# Minibinder mutations against outer membrane protein F

The target was outer membrane protein F from Enterobacteriaceae.

Target sequence: MNKLGDGYGDNAEVWSLAAKYDANNIYAAMMYGETRNMTVLANDHFANKTQNFEAVVQYQFDFGLRPSLGYVYSKGKDLYARNGHKGVDADRVNYIEVGTWYYFNKNMNVYTAYKFNLLDKDDAAITDAATDDQFAVGIVYQF

Starting binder sequence: DGELRLFLVFRADDDRVIGANFVFERDDVYYDGAVDDDGTFTVTAEDDNTFSVDINGTTFRFRLDL

All structures and binding effects described here were computed, not measured.

## D1L + F10E

D1L + F10E was predicted to weaken binding relative to the starting design, the first parent. Binder D1 had only grazed target F143, whereas F10, in the binder's first strand, had packed against target F135 and shared a backbone hydrogen bond with it. The variant could not be placed reliably. Glutamate probably suited that aromatic neighbor poorly, although the mutations were not separated.

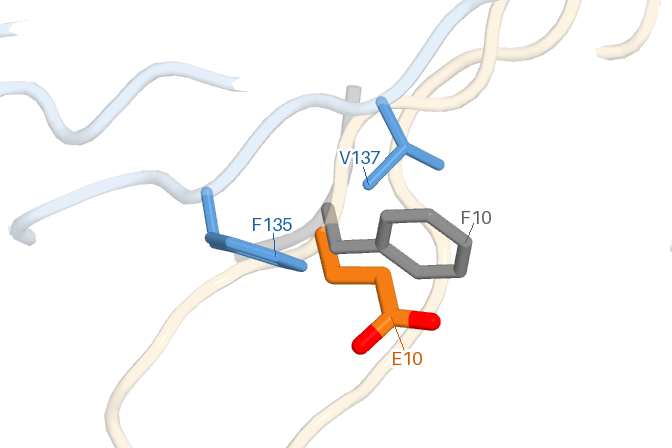
F10E near target F135 and V137, with the old side chain in gray, the new one in orange and target residues in blue. Dashes in these pictures mark polar contacts in a single prediction; the discussion ignores those that don't recur across predictions.

## I18R

With I18R, predicted affinity fell. I18, in the binder's second strand, had rested against target Q134, and no dependable binding mode emerged with arginine. A long, charged side chain may have been hard to accommodate there.

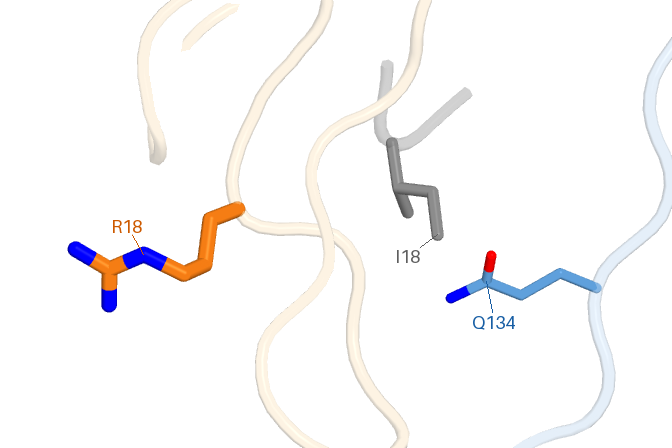
I18R beside target Q134, with the variant laid onto the parent's pose.

## F10R + A12S

F10R + A12S scored far below the parent. Binder F10 had packed against target F135, while the loop residue A12 had nestled against target Y114 and D133, with a backbone hydrogen bond to D133. The variant's position on the target was uncertain. Making both side chains polar plausibly disrupted this end of the interface, but neither could be blamed alone.

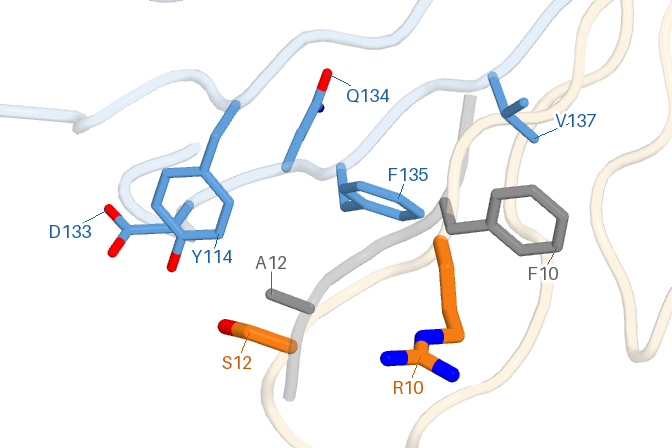
F10R and A12S among target Y114, D133, Q134, F135 and V137.

## D1L + F7E

D1L + F7E left predicted affinity about the same, and the parent was kept. Binder position 1 still only brushed target F143. E7 preserved the phenylalanine's packing against target Y111 and A136 and added a hydrogen bond to Y111, whose hydroxyl can partner a carboxylate. Elsewhere, binder E3 gained a hydrogen bond to target Q142 and binder L8 lost its packing against target V137, so gains and losses may have canceled.

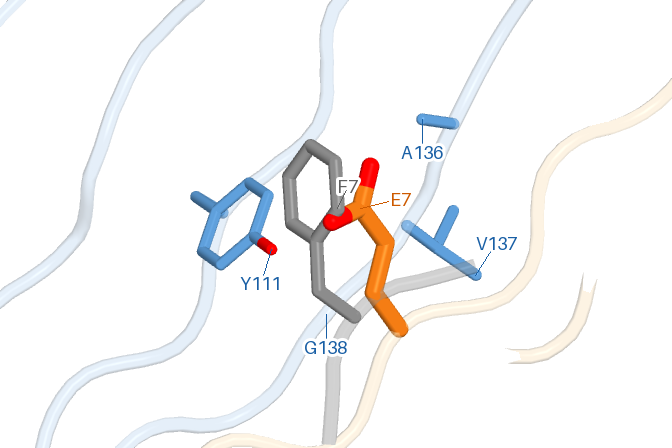
F7E with target Y111, A136, V137 and G138.

## F24Y + D65P

F24Y + D65P was predicted to strengthen binding and became the parent. Binder Y24 lay against target F143, as F24 had. In the binder's C-terminal loop, D65 had made no lasting contact, but P65 also reached F143, and binder E3 gained a hydrogen bond to target Q142. Proline's nonpolar ring suits an aromatic surface, making that contact a plausible source of the gain, though Y24 may have contributed.

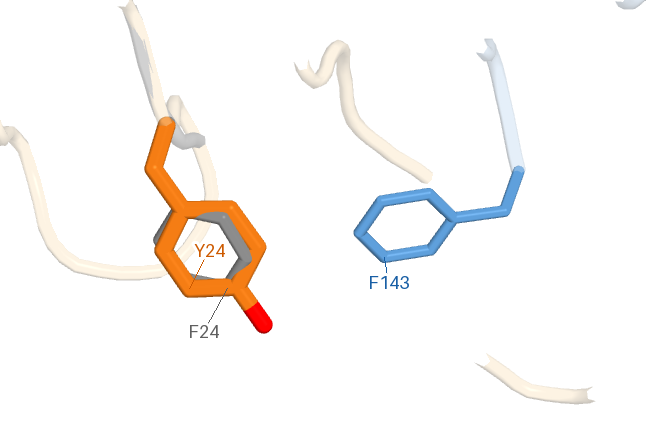
F24Y next to target F143.

## I18L

I18L scored below the new parent. Leucine packed against target Q134 just as isoleucine had, so the contacts did not explain the loss. Isoleucine's β-branched shape favors strands, and losing it may have mattered both here and in I18R.

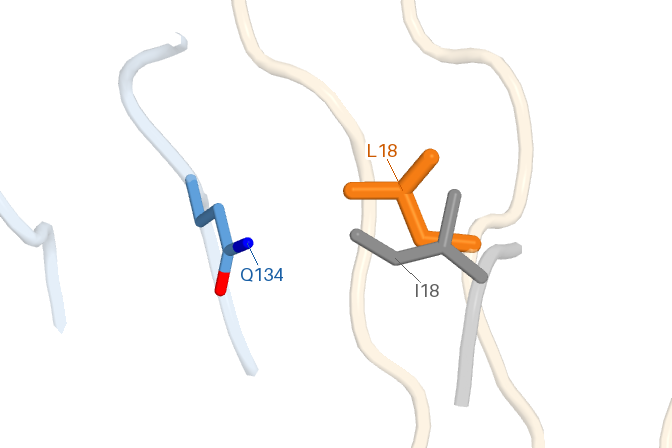
I18L next to target Q134.

## D1Q + P65N

Predicted affinity fell with D1Q + P65N. Binder position 1 stayed at the fringe of target F143, while N65 lost the packing that proline had made against that residue. This fit the idea that the loop needed proline to engage F143, although an effect of D1Q could not be excluded.

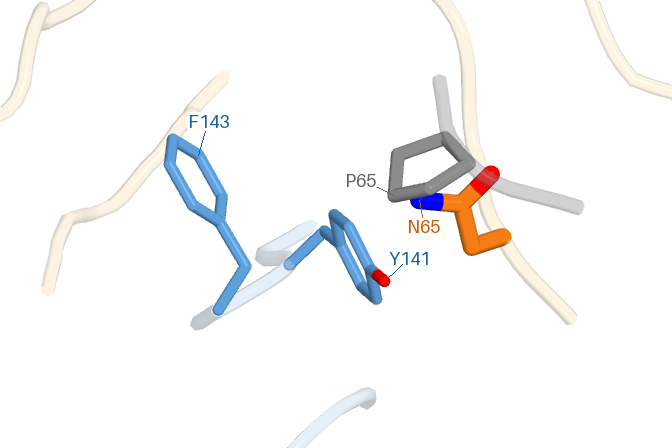
P65N with target Y141 and F143.

## F10Y

F10Y scored about level with the parent and was not carried forward. Tyrosine retained the backbone hydrogen bond and packing with target F135, but lost a contact that F10 made with target V137 in this parent. Keeping an aromatic ring appeared sufficient to preserve the binding mode.

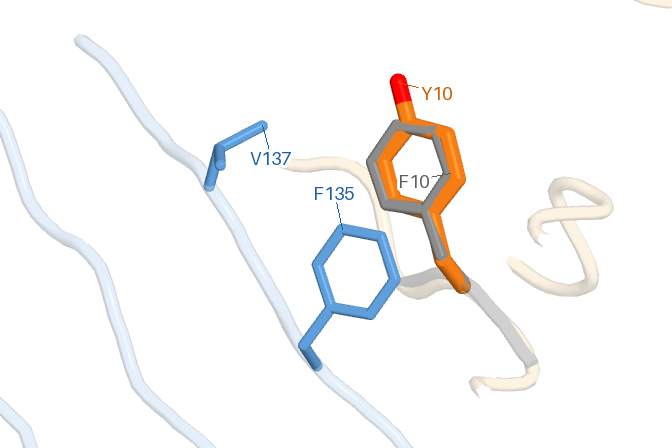
F10Y beside target F135 and V137.

## L8M

L8M made little difference to predicted affinity, so the parent stayed. Binder M8 kept the first strand's backbone hydrogen bond to target V137 but no longer packed against it. Leucine's side-chain contact apparently added little in this setting.

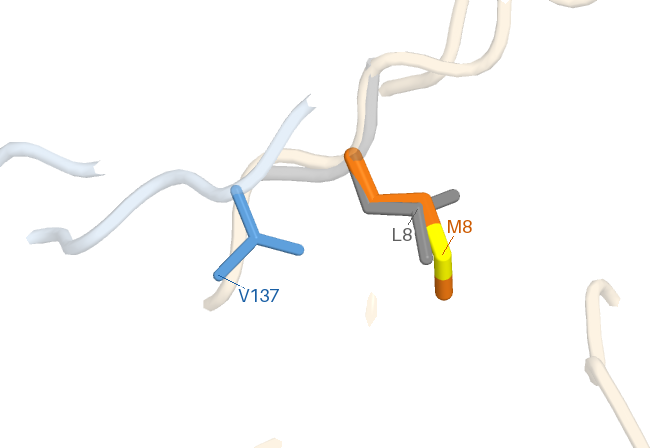
L8M beside target V137.

## G2A + F10E

G2A + F10E was predicted to weaken binding greatly. Binder G2 and F10 had held opposite ends of the first strand through backbone hydrogen bonds to target F143 and F135, respectively. As with every earlier variant charged at position 10, no reliable complex emerged. That pattern implicated F10E, though the added methyl group at position 2 may have compounded the loss.

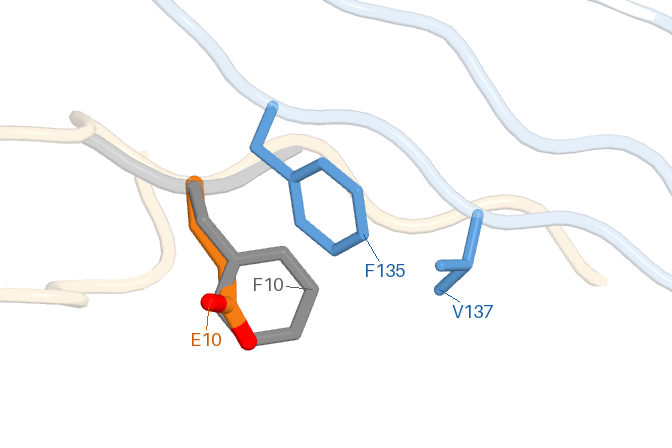
F10E with target F135 and V137.

## F7V + D15I

F7V + D15I scored below the parent. Binder F7 had leaned on target Y111, whereas the shorter valine only skimmed target V137 and G138. In the binder's loop, I15 packed against target F135, which aspartate had scarcely reached. Since E7 had kept the Y111 contact without an overall penalty, losing that reach was a reasonable explanation.

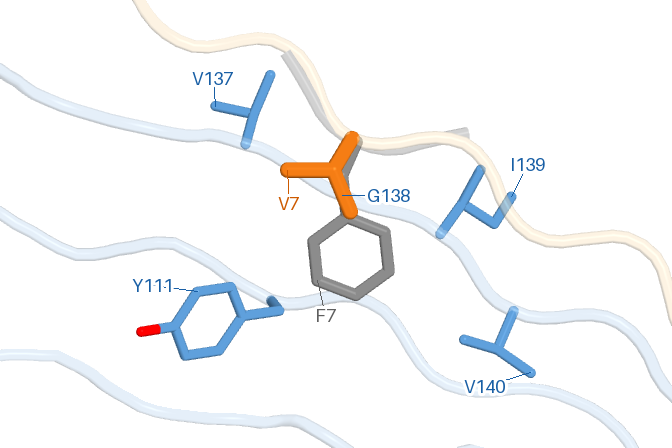
F7V among target Y111, V137, G138, I139 and V140.

## D1F + L8I

Predicted affinity rose with D1F + L8I, and this variant became the parent. Binder F1 remained marginal to target F143, and I8 kept leucine's backbone hydrogen bond and packing with target V137. The changes lay elsewhere: binder L64 and L66 gained packing against target F143 and Y141, respectively, while binder E3 lost its contact with target V140 and its hydrogen bond to Q142. Isoleucine may have steadied the paired strand, but its effect was not isolated from that of F1.

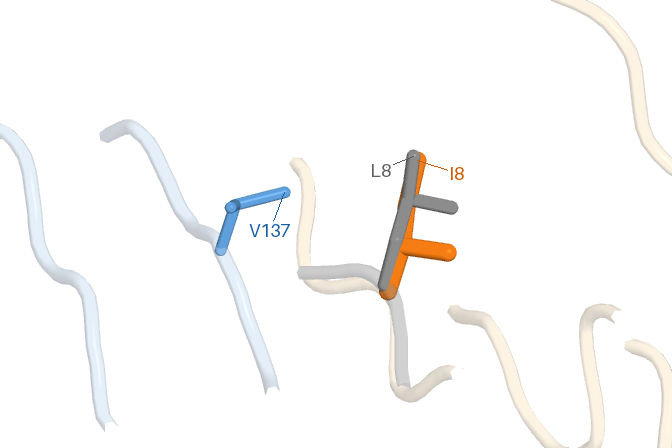
L8I next to target V137.

## I8L + P65E

I8L + P65E lowered predicted affinity sharply. Restoring leucine at binder position 8 left the contacts with target V137 intact. E65, however, lost both proline's packing against target F143 and the backbone hydrogen bond it made to target Y141 in this parent. Binder L64 also left F143. The contacts pointed to a disengaged C-terminal loop, although the reversion may have cost something too.

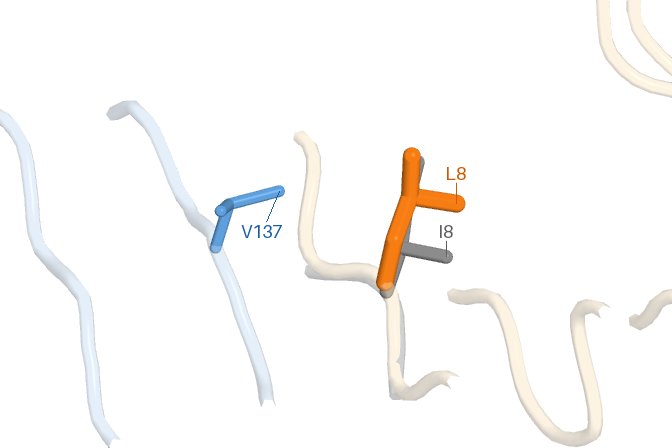
I8L beside target V137.

## A12V

A12V scored far below the parent. Valine kept the backbone hydrogen bond and packing with target D133 but lost alanine's contact with target Y114. Binder F7 shifted from target A136 toward G138 and V140, and binder E3 also picked up V140. Meanwhile, binder I18 and L64 lost target Q134 and F143, respectively. Such scattered changes suggested that valine was too bulky for this site and displaced the binder.

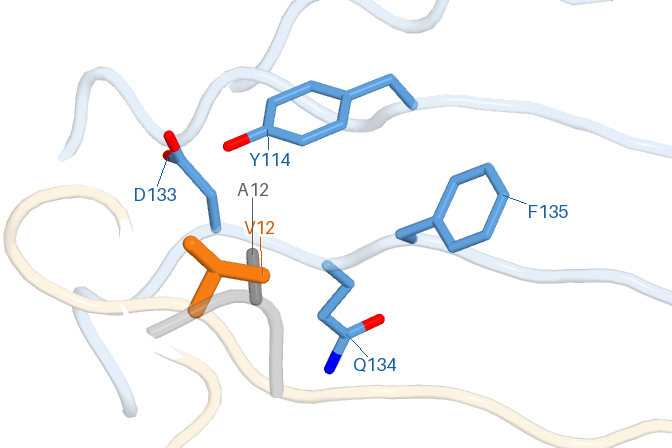
A12V among target Y114, D133, Q134 and F135.

## P65V

With P65V, predicted affinity fell steeply. Valine kept neither the backbone hydrogen bond to target Y141 nor the packing against target F143, and binder L64 lost contact with both residues. This single mutation showed that a nonpolar side chain of similar size was not enough in the model. Proline's constrained backbone probably held the loop against the target.

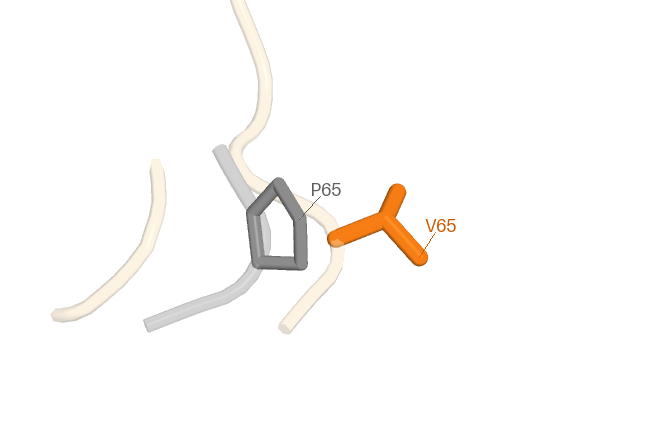
P65V with the parent laid onto the variant's pose and no target residue close enough to be drawn.

## F1Y + G2R

F1Y + G2R was predicted to weaken binding substantially. Binder Y1 gained packing against target Q142, and R2 lay against target F143 while retaining the backbone hydrogen bond. Binder E3 also regained target V140. However, binder R26 lost F143, and P65 lost its hydrogen bond to target Y141. Arginine may have crowded a region that glycine left open for other parts of the binder.

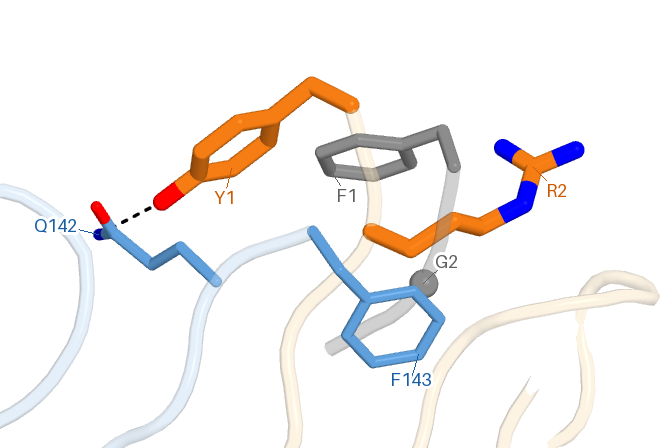
F1Y and G2R with target Q142 and F143.

## R26E + L66F

Predicted affinity was essentially unchanged by R26E + L66F, and the parent was retained. Position 26, in the binder's second strand, still packed against target F143 despite the charge reversal, and F66 took over leucine's contact with target Y141. Both positions seemed tolerant, unless their effects offset each other.

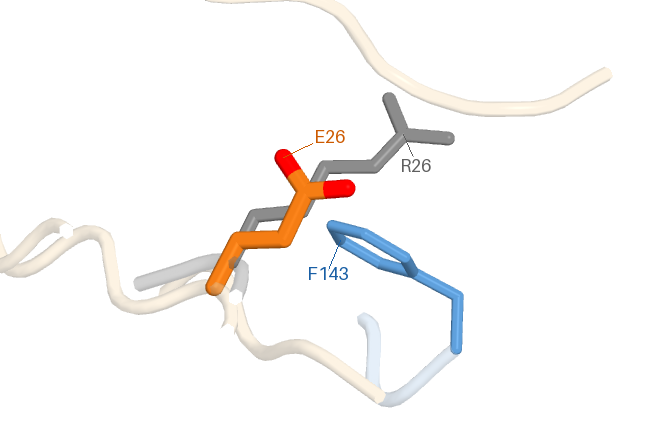
R26E next to target F143.

## A12R + Y24F

A12R + Y24F scored far below the parent. Binder A12 had fitted against target Y114 and D133, and Y24 against target F143, but the variant had no trustworthy placement. F24 had been compatible with the starting complex, so arginine was the likelier cause, consistent with the size limit suggested by A12V.

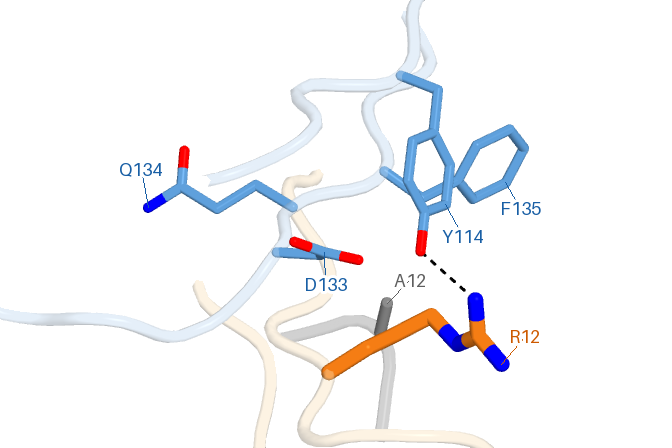
A12R among target Y114, D133, Q134 and F135.

## F10Y

F10Y, now made in the parent carrying F1 and I8, was predicted to strengthen binding and was kept. Tyrosine made the same backbone hydrogen bond and packing with target F135 as phenylalanine, so the contacts did not account for the gain. The same mutation had been neutral earlier, suggesting that its value depended on the surrounding sequence.

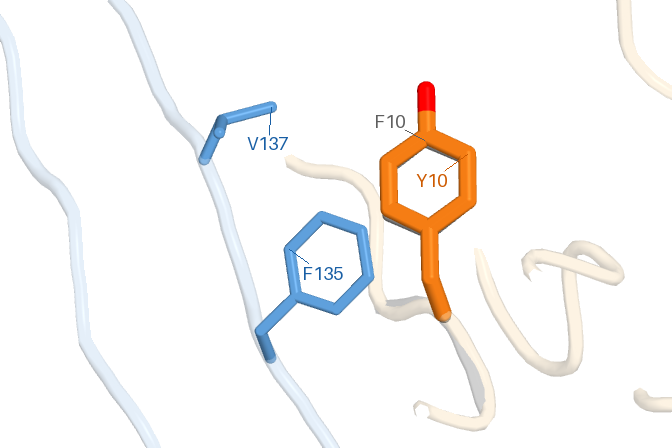
F10Y with target F135 and V137.

## D1F + L8I + F10Y + F24Y + D65P

The best design combined these mutations. It scored far above the starting binder, and its interface was predicted with confidence.

Final binder sequence: FGELRLFIVYRADDDRVIGANFVYERDDVYYDGAVDDDGTFTVTAEDDNTFSVDINGTTFRFRLPL

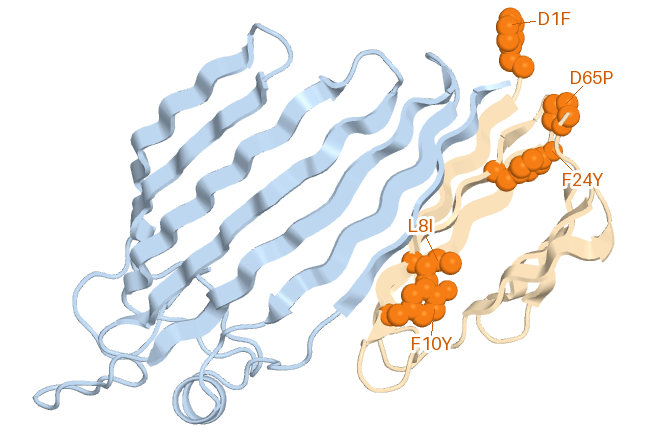
The final complex, with the target in pale blue, the binder in pale orange and side chains that differ from the start as orange spheres.

## What the predictions favored

The predictions favored a binder strand paired along the target's C-terminal strand. Binder positions 2, 4, 6, 8, 10 and 12 made backbone hydrogen bonds with target F143, Y141, I139, V137, F135 and D133, respectively. Along this stretch, the preferred side chains were aliphatic at 8 and aromatic at 10, with tyrosine best in the final background, followed by a small alanine at 12. Glycine was retained at 2, and position 7 appeared to need enough length to reach target Y111. Binder L6 packed against target I139 and binder R11 formed a salt bridge with target D132, but neither was varied.

Beyond that strand, the models preferred isoleucine at binder position 18, against target Q134, and proline at 65, which together with L64 engaged target Y141 and F143.

The changes to avoid were larger residues at 12 and the tested replacements of I18 and P65. Charge at 10, a side chain at 2 and valine at 7 also accompanied weaker predicted binding, though only alongside other mutations. New local contacts did not ensure higher predicted affinity when established ones were lost elsewhere.